Side-chain swaps in a minibinder against a DUF3168 domain-containing protein

The target is a DUF3168 domain-containing protein, with the sequence: MIRLEVIKNALLGISSNVYHYAAPPNQTPPYIVWGEDGAHDFVAGNKHMEQAYQGTLDLYTTQENDPLMTSIPNALNDTEVAWYLNSVQYEEDTKLIHYEWVFEV

The starting design, a 76-residue minibinder, is the first template: MAEVLDNRVTFDSDERVFRVRLEVRRGGRVETLEFTLDADDPRIKTGIELMQAVFERAEELLGEDVRRKPKLKVSR

Here is the predicted structure of the unmutated complex.
């Protein structure tokens, strides 16, 4: 859980519109939604290991070249959280550009 | 036509390349493609353009069209 707080705090350092699991209705872009997909506990014999999480981080924006496109991975790099960019799509229904990263802690 | 099952793009600042790993399905088989794109390519200025370049390169390597199914929307 400490590692998930690292992600939350890193995102809050670059944006005030950061939500766990879901944004409020009518939230104006840009906004960030993040969430974990599960916890992986590692136990080797009788040794304790830190939990590992995989999750998604979604940026919704109206700007094709939103500065958050760069600020988000930089913030994750600063915390040594592994990440990759999974997709970037324009969503016709909402007129938003949707970036999706997967993170692993 | 090949179908993209997984797409992973990272940035290597030392080499100044995007590193891409794709898993694609064609003919009932799953294949992995790995390649790089020049991060200084002037045609890659936005995230949309980056994804376009990723899939175009995959099409070149596979010799066939590549598609990705749209994801189902989740609550915002």

Every structure and effect described here is a computed prediction, with no laboratory measurement behind it.

For the binder carrying R68T, the predicted association with the target is strongly disfavored relative to the template. Arg68, in a binder loop, forms hydrogen bonds with target Asn86, including its backbone. Threonine is probably too short to reach that far, and the variant cannot be placed reliably on the target. Arg68 stays.

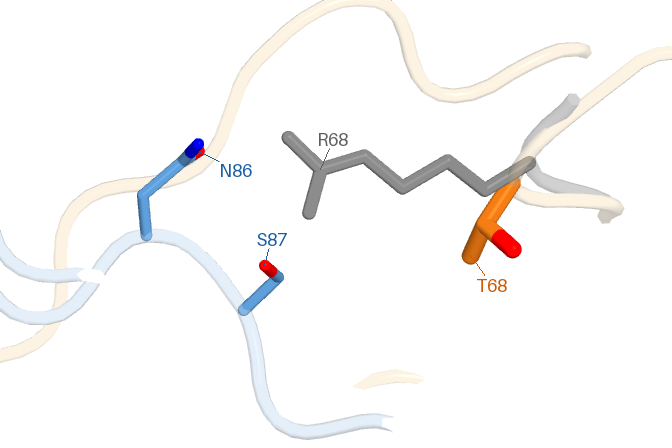
R68T laid onto the template's pose, with the old side chain in gray, the new one in orange and target Asn86 and Ser87 in blue. Only one of the repeated predictions is pictured each time, with dashes for its possible hydrogen bonds; a bond that most other predictions lack is treated as absent in the text.

Swapping in N7D is expected to leave the design a much weaker binder. Asn7, on the binder's first strand, makes a hydrogen bond to the backbone of target Asn86. Aspartate has nearly the same shape but is charged and cannot donate a hydrogen bond, either of which may explain why no dependable complex emerges. The swap is dropped.

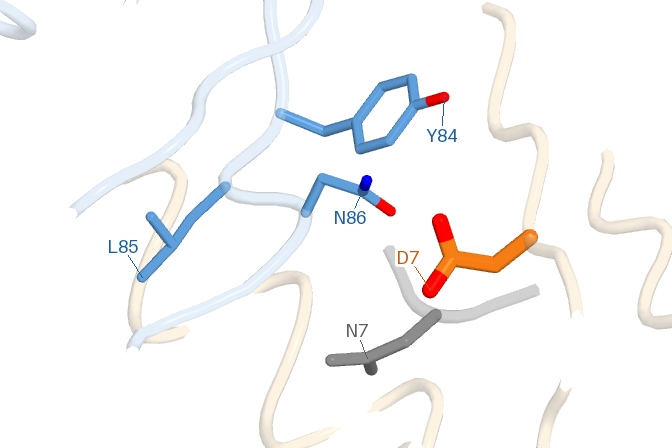
N7D beside target Tyr84, Leu85 and Asn86.

What K45R does is boost predicted binding, and this variant becomes the template. In a binder loop, Lys45 only grazes target Asn65, and Arg45 has a similarly faint contact with target Met69. The positive charge is conserved, and such marginal contacts do not explain the gain.

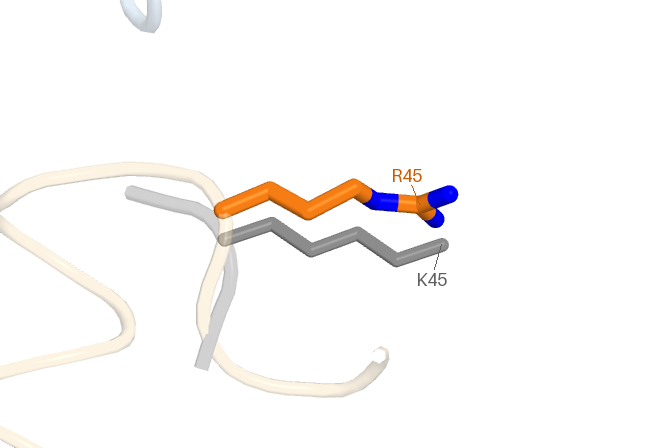
K45R, with no target residue close enough to be drawn.

With P70E and R76F together, the modelled association is strongly disfavored, and the template stands. Both are binder loop positions: Pro70 has no lasting contact with the target, while Arg76 brushes target Tyr21, Ala22, Val33 and Thr56. The variant has no well-defined binding mode. Lost proline rigidity or a more negative charge could be responsible, but the pair does not separate the causes.

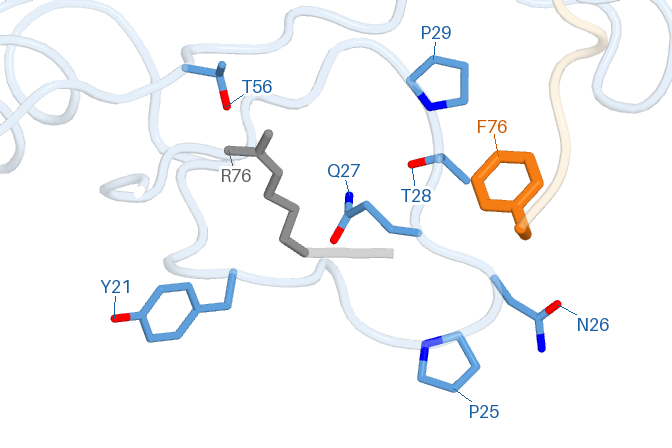
R76F from the double swap, laid onto the template's pose near target residues including Tyr21, Pro25 and Thr56.

Swapping in N7Q and M51N is predicted to give a weaker binder, so neither is kept. On the first strand, Gln7 loses the hydrogen bond to the backbone of target Asn86 and only skims that residue, Tyr84 and Leu85. On the binder's first helix, Met51 rests against target Leu85, Ser87 and Val88, whereas the shorter, polar Asn51 retains only Val88. Either loss could contribute.

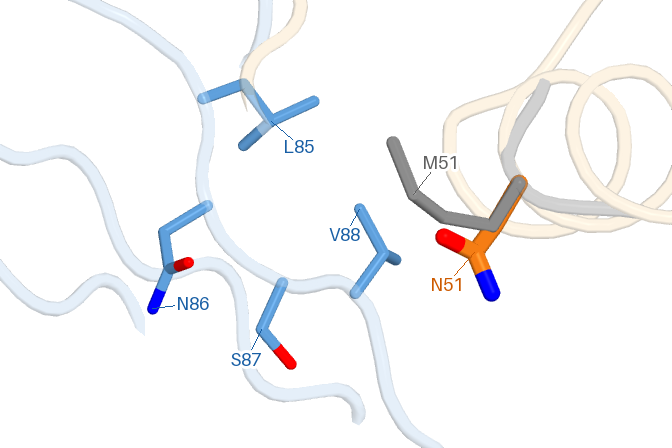
M51N with target Leu85, Asn86, Ser87 and Val88.

What R76F does on its own is sharply reduce predicted binding, and the template keeps Arg76. With phenylalanine at the binder's C-terminus the complex becomes uncertain, so this swap is damaging even without P70E. The arginine's charge may matter, but its slight contacts do not account for so large an effect.

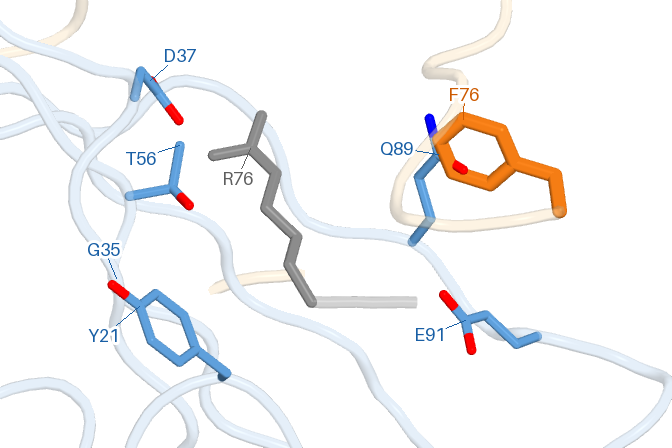
R76F laid onto the template's pose near target Tyr21, Gly35, Asp37, Thr56, Gln89 and Glu91.

For the binder carrying F11L, the computed association is far less favorable than the template's. Phe11, on the first strand, makes only glancing contact with target Trp83, yet the leucine variant finds no convincing position on the target. The ring may help support the binder's own strand, although the contacts cannot establish this. Phe11 is retained.

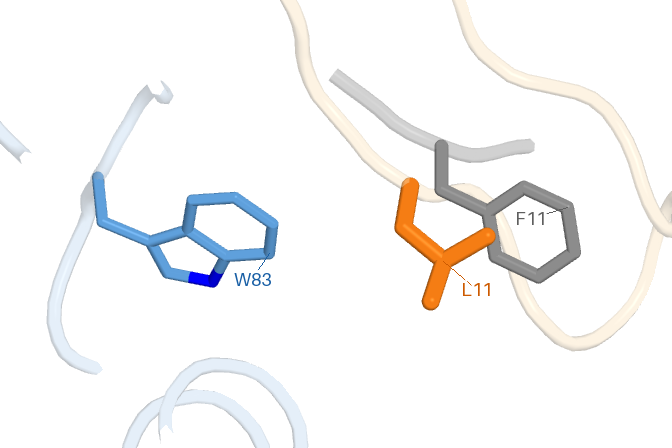
F11L next to target Trp83.

Swapping in N7S and R8V is expected to weaken the binder greatly, and both are discarded. In the template, these strand neighbors hold the target's Asn86 backbone through Asn7 and its Tyr84 through Arg8. Both replacements are shorter and may fit that surface less well, but the variant's placement is too uncertain to show which matters more.

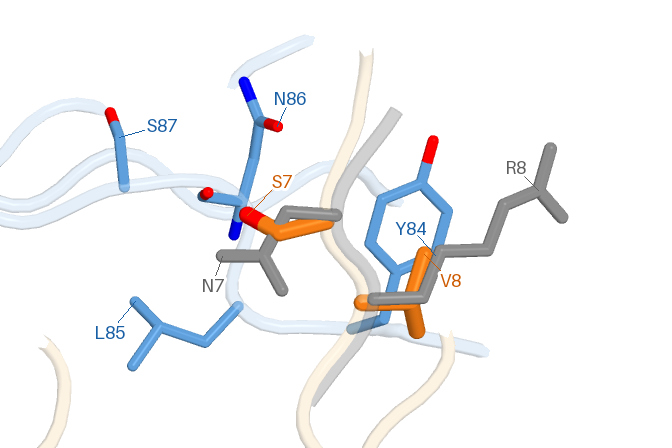
N7S and R8V laid onto the template's pose, with target Tyr84, Leu85, Asn86 and Ser87.

The joint effect of N7H and I48L is a steep fall in predicted binding, leaving the template unchanged. Histidine puts a ring where binder Asn7 meets the target backbone. Leucine alters the branching of Ile48, which lies on the binder's first helix against target Val88, Gln89 and Ile97. No reliable complex results, and this variant alone cannot assign the loss to either swap.

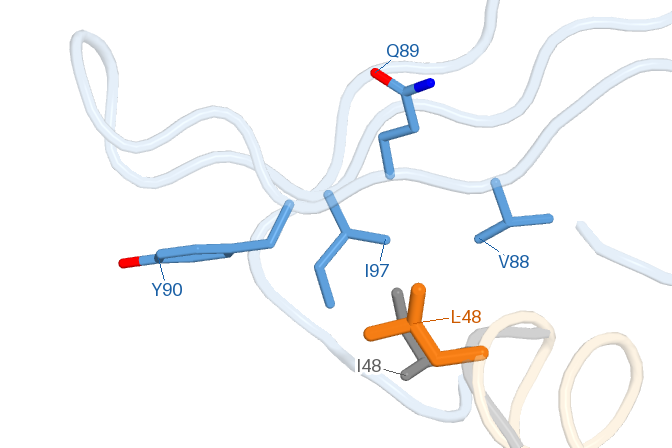
I48L among target Val88, Gln89, Tyr90 and Ile97.

For the binder carrying R8I, the predicted association is heavily disfavored, and Arg8 stays. Arginine offers a long chain and a flat, charged tip, both well suited to an aromatic partner such as target Tyr84. The short, branched isoleucine probably cannot reproduce that contact, and the variant's bound position is unresolved.

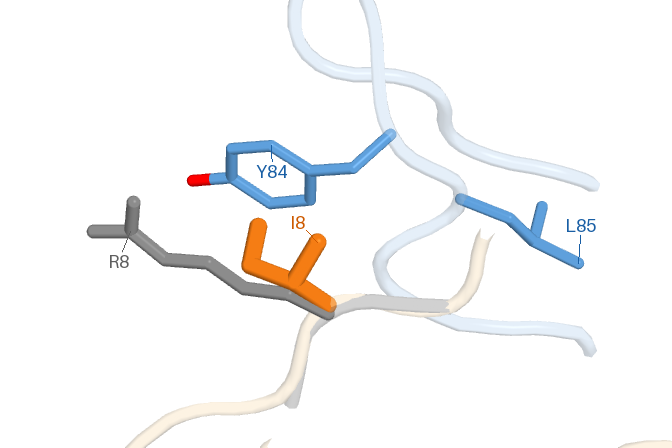
R8I laid onto the template's pose beside target Tyr84 and Leu85.

Swapping in N7Q and V9Y leaves a far weaker binder in the prediction, with no trustworthy arrangement on the target. Binder Val9 pairs with target Leu85 through a hydrogen bond between their backbones. Tyrosine could in principle make the same bond, but its bulk may crowd the paired strands, while glutamine may again forfeit the bond to target Asn86. Neither swap is carried forward.

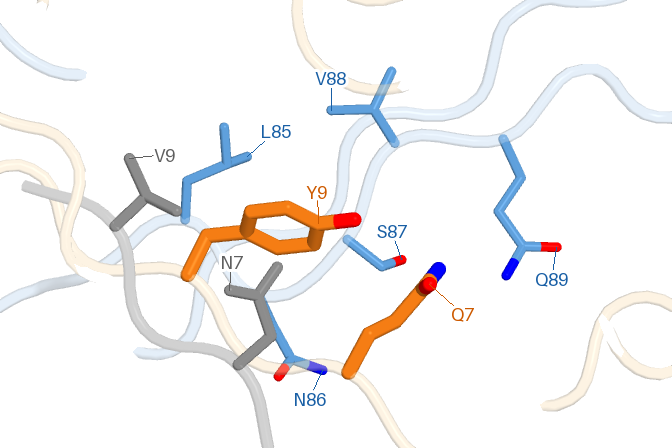
V9Y and N7Q along target residues Leu85 to Gln89.

What I48L and L50I do together is boost predicted binding, and both join K45R in the template. On the binder's first helix, Leu48 sits against the same target residues as isoleucine did: Val88, Gln89 and Ile97. Leu50 lightly touches target Leu85, whereas Ile50 has no consistent target contact. A subtly better fit of the helix is plausible, though neither swap can be credited alone. The result also suggests that N7H was the liability in its earlier pairing with I48L.

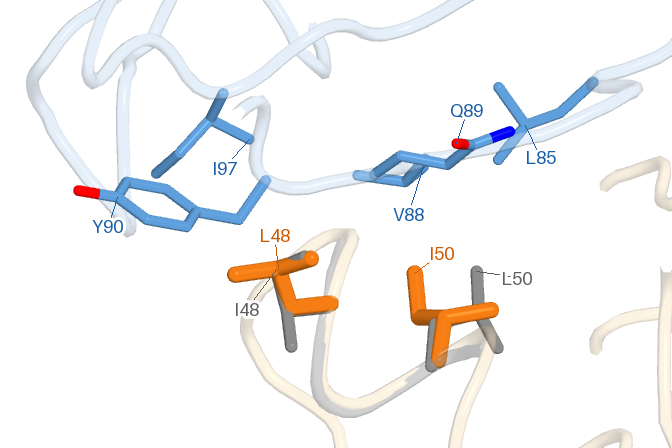
I48L and L50I with target Leu85, Val88, Gln89, Tyr90 and Ile97.

With F11R and L48S, the modelled association is strongly disfavored relative to this new template, which is kept. Arginine replaces the binder's aromatic ring near target Trp83 with a charge, and serine removes most of the nonpolar surface facing target Val88 and Ile97. Either change could explain the absence of a clear binding mode.

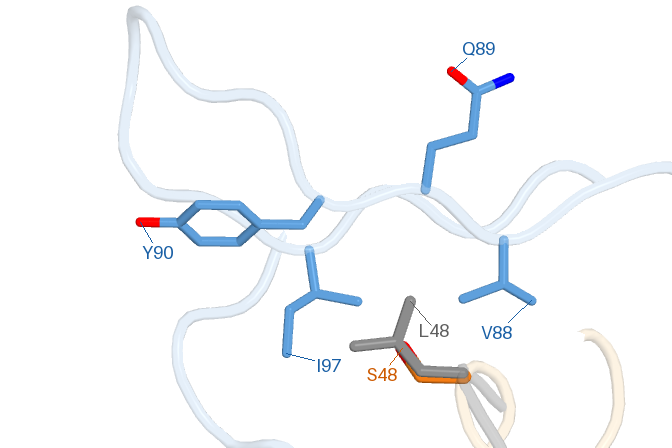
L48S laid onto the template's pose, with target Val88, Gln89, Tyr90 and Ile97.

Swapping in N7A and L48H is expected to make the binder much weaker, and the pair is set aside. Alanine has no side-chain group to bond with the backbone of target Asn86, and histidine brings a polar ring to the patch around target Val88 and Ile97. The complex is poorly defined, perhaps because the binder's strand and helix are disturbed at once.

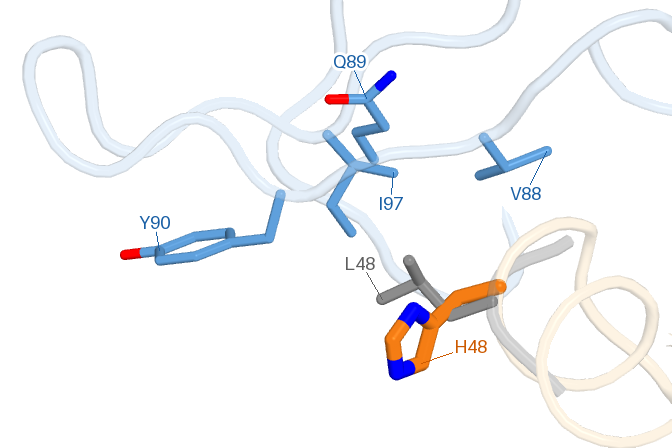
L48H laid onto the template's pose, facing target Val88, Gln89, Tyr90 and Ile97.

What R8M does is reduce predicted binding, so arginine remains. Binder Met8 still lies against target Tyr84, and the penalty is milder than that of isoleucine on the earlier template. A long, unbranched side chain therefore seems enough to preserve the contact, while arginine's charged tip probably adds something that methionine lacks.

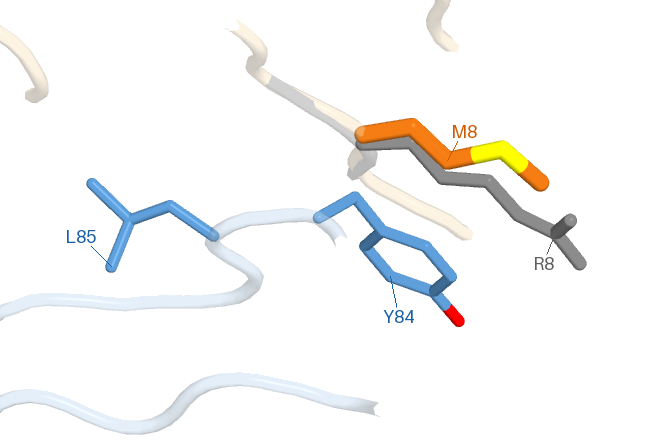
R8M next to target Tyr84 and Leu85.

For the binder carrying L48K, the computed association is strongly disfavored, and Leu48 stays. Lysine introduces a charge where leucine nestles against target Val88, Gln89 and Ile97, and the variant cannot be positioned with any certainty. The likely cost is burying that charge on a largely nonpolar patch, consistent with the paired swaps that placed serine or histidine here.

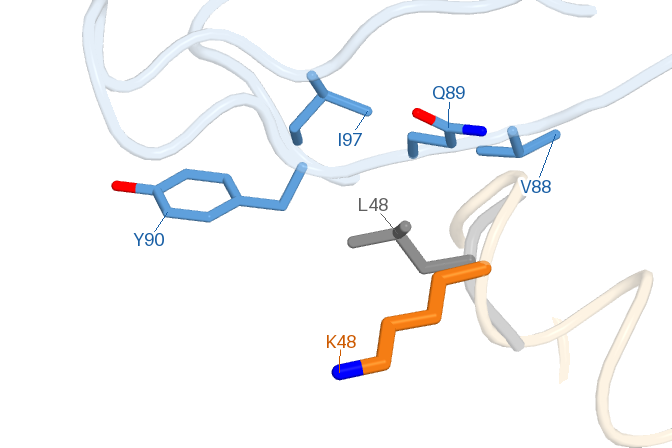
L48K among target Val88, Gln89, Tyr90 and Ile97.

Swapping in N7S alone is predicted to leave a weaker binder, and it is not adopted. Ser7 keeps the hydrogen bond to the backbone of target Asn86, but binder Met51 loses its contact with target Leu85. The shorter side chain may require a small shift of the binder to make its bond, which would mean that reach matters here as well as bonding ability.

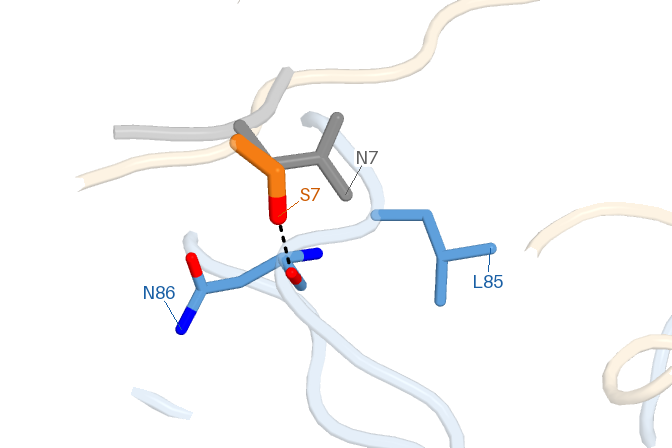
N7S beside target Leu85 and Asn86.

The best design overall carries K45R, I48L and L50I. It is predicted to bind far better than the starting design, and its interface is modelled with confidence. Its sequence is: MAEVLDNRVTFDSDERVFRVRLEVRRGGRVETLEFTLDADDPRIRTGLEIMQAVFERAEELLGEDVRRKPKLKVSR

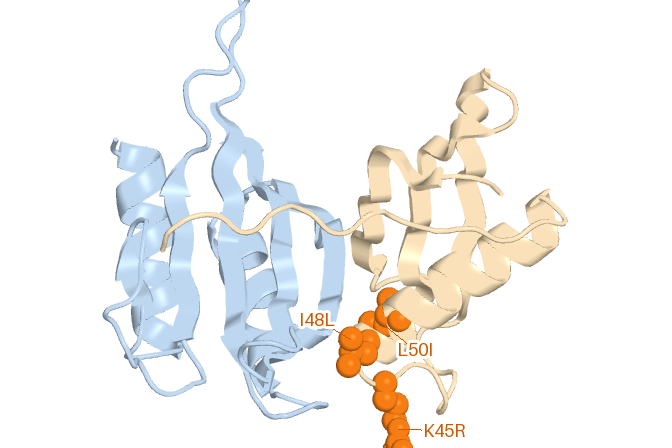
The final complex, with the target in pale blue, the binder in pale orange and the side chains that differ from the start as orange spheres.

The predictions favor a binder that engages the target strand from Tyr84 to Gln89 with both a strand and a helix. On the binder's strand, asparagine is preferred at position 7 for its bond to the target's Asn86 backbone, and arginine at position 8 for its contact with target Tyr84. Binder Val9 pairs with the backbone of target Leu85, and binder Thr10 adds to the contact with Tyr84. On the helix, the predictions favor nonpolar side chains: leucine at position 48, introduced together with Ile50, against target Val88, Gln89 and Ile97, and probably methionine at position 51 against target Leu85, Ser87 and Val88.

Around this center, binder position 68 favors the long, hydrogen-bonding arginine that reaches target Asn86. In the final model, binder Lys71 and Lys73 form salt bridges with target Glu100 and Asp93, respectively, binder Thr46 rests against target Glu64 and Asn65, and the backbone of binder Gly47 bonds to target Tyr99, although no variant tests these positions. The changes to avoid are polar or charged residues at position 48, a short branched residue at position 8, threonine at position 68 and even close substitutes for Asn7. Light contact does not make a position free to change, since the predictions also favor Phe11, Arg45 and Arg76 in the binder, all of which scarcely meet the target.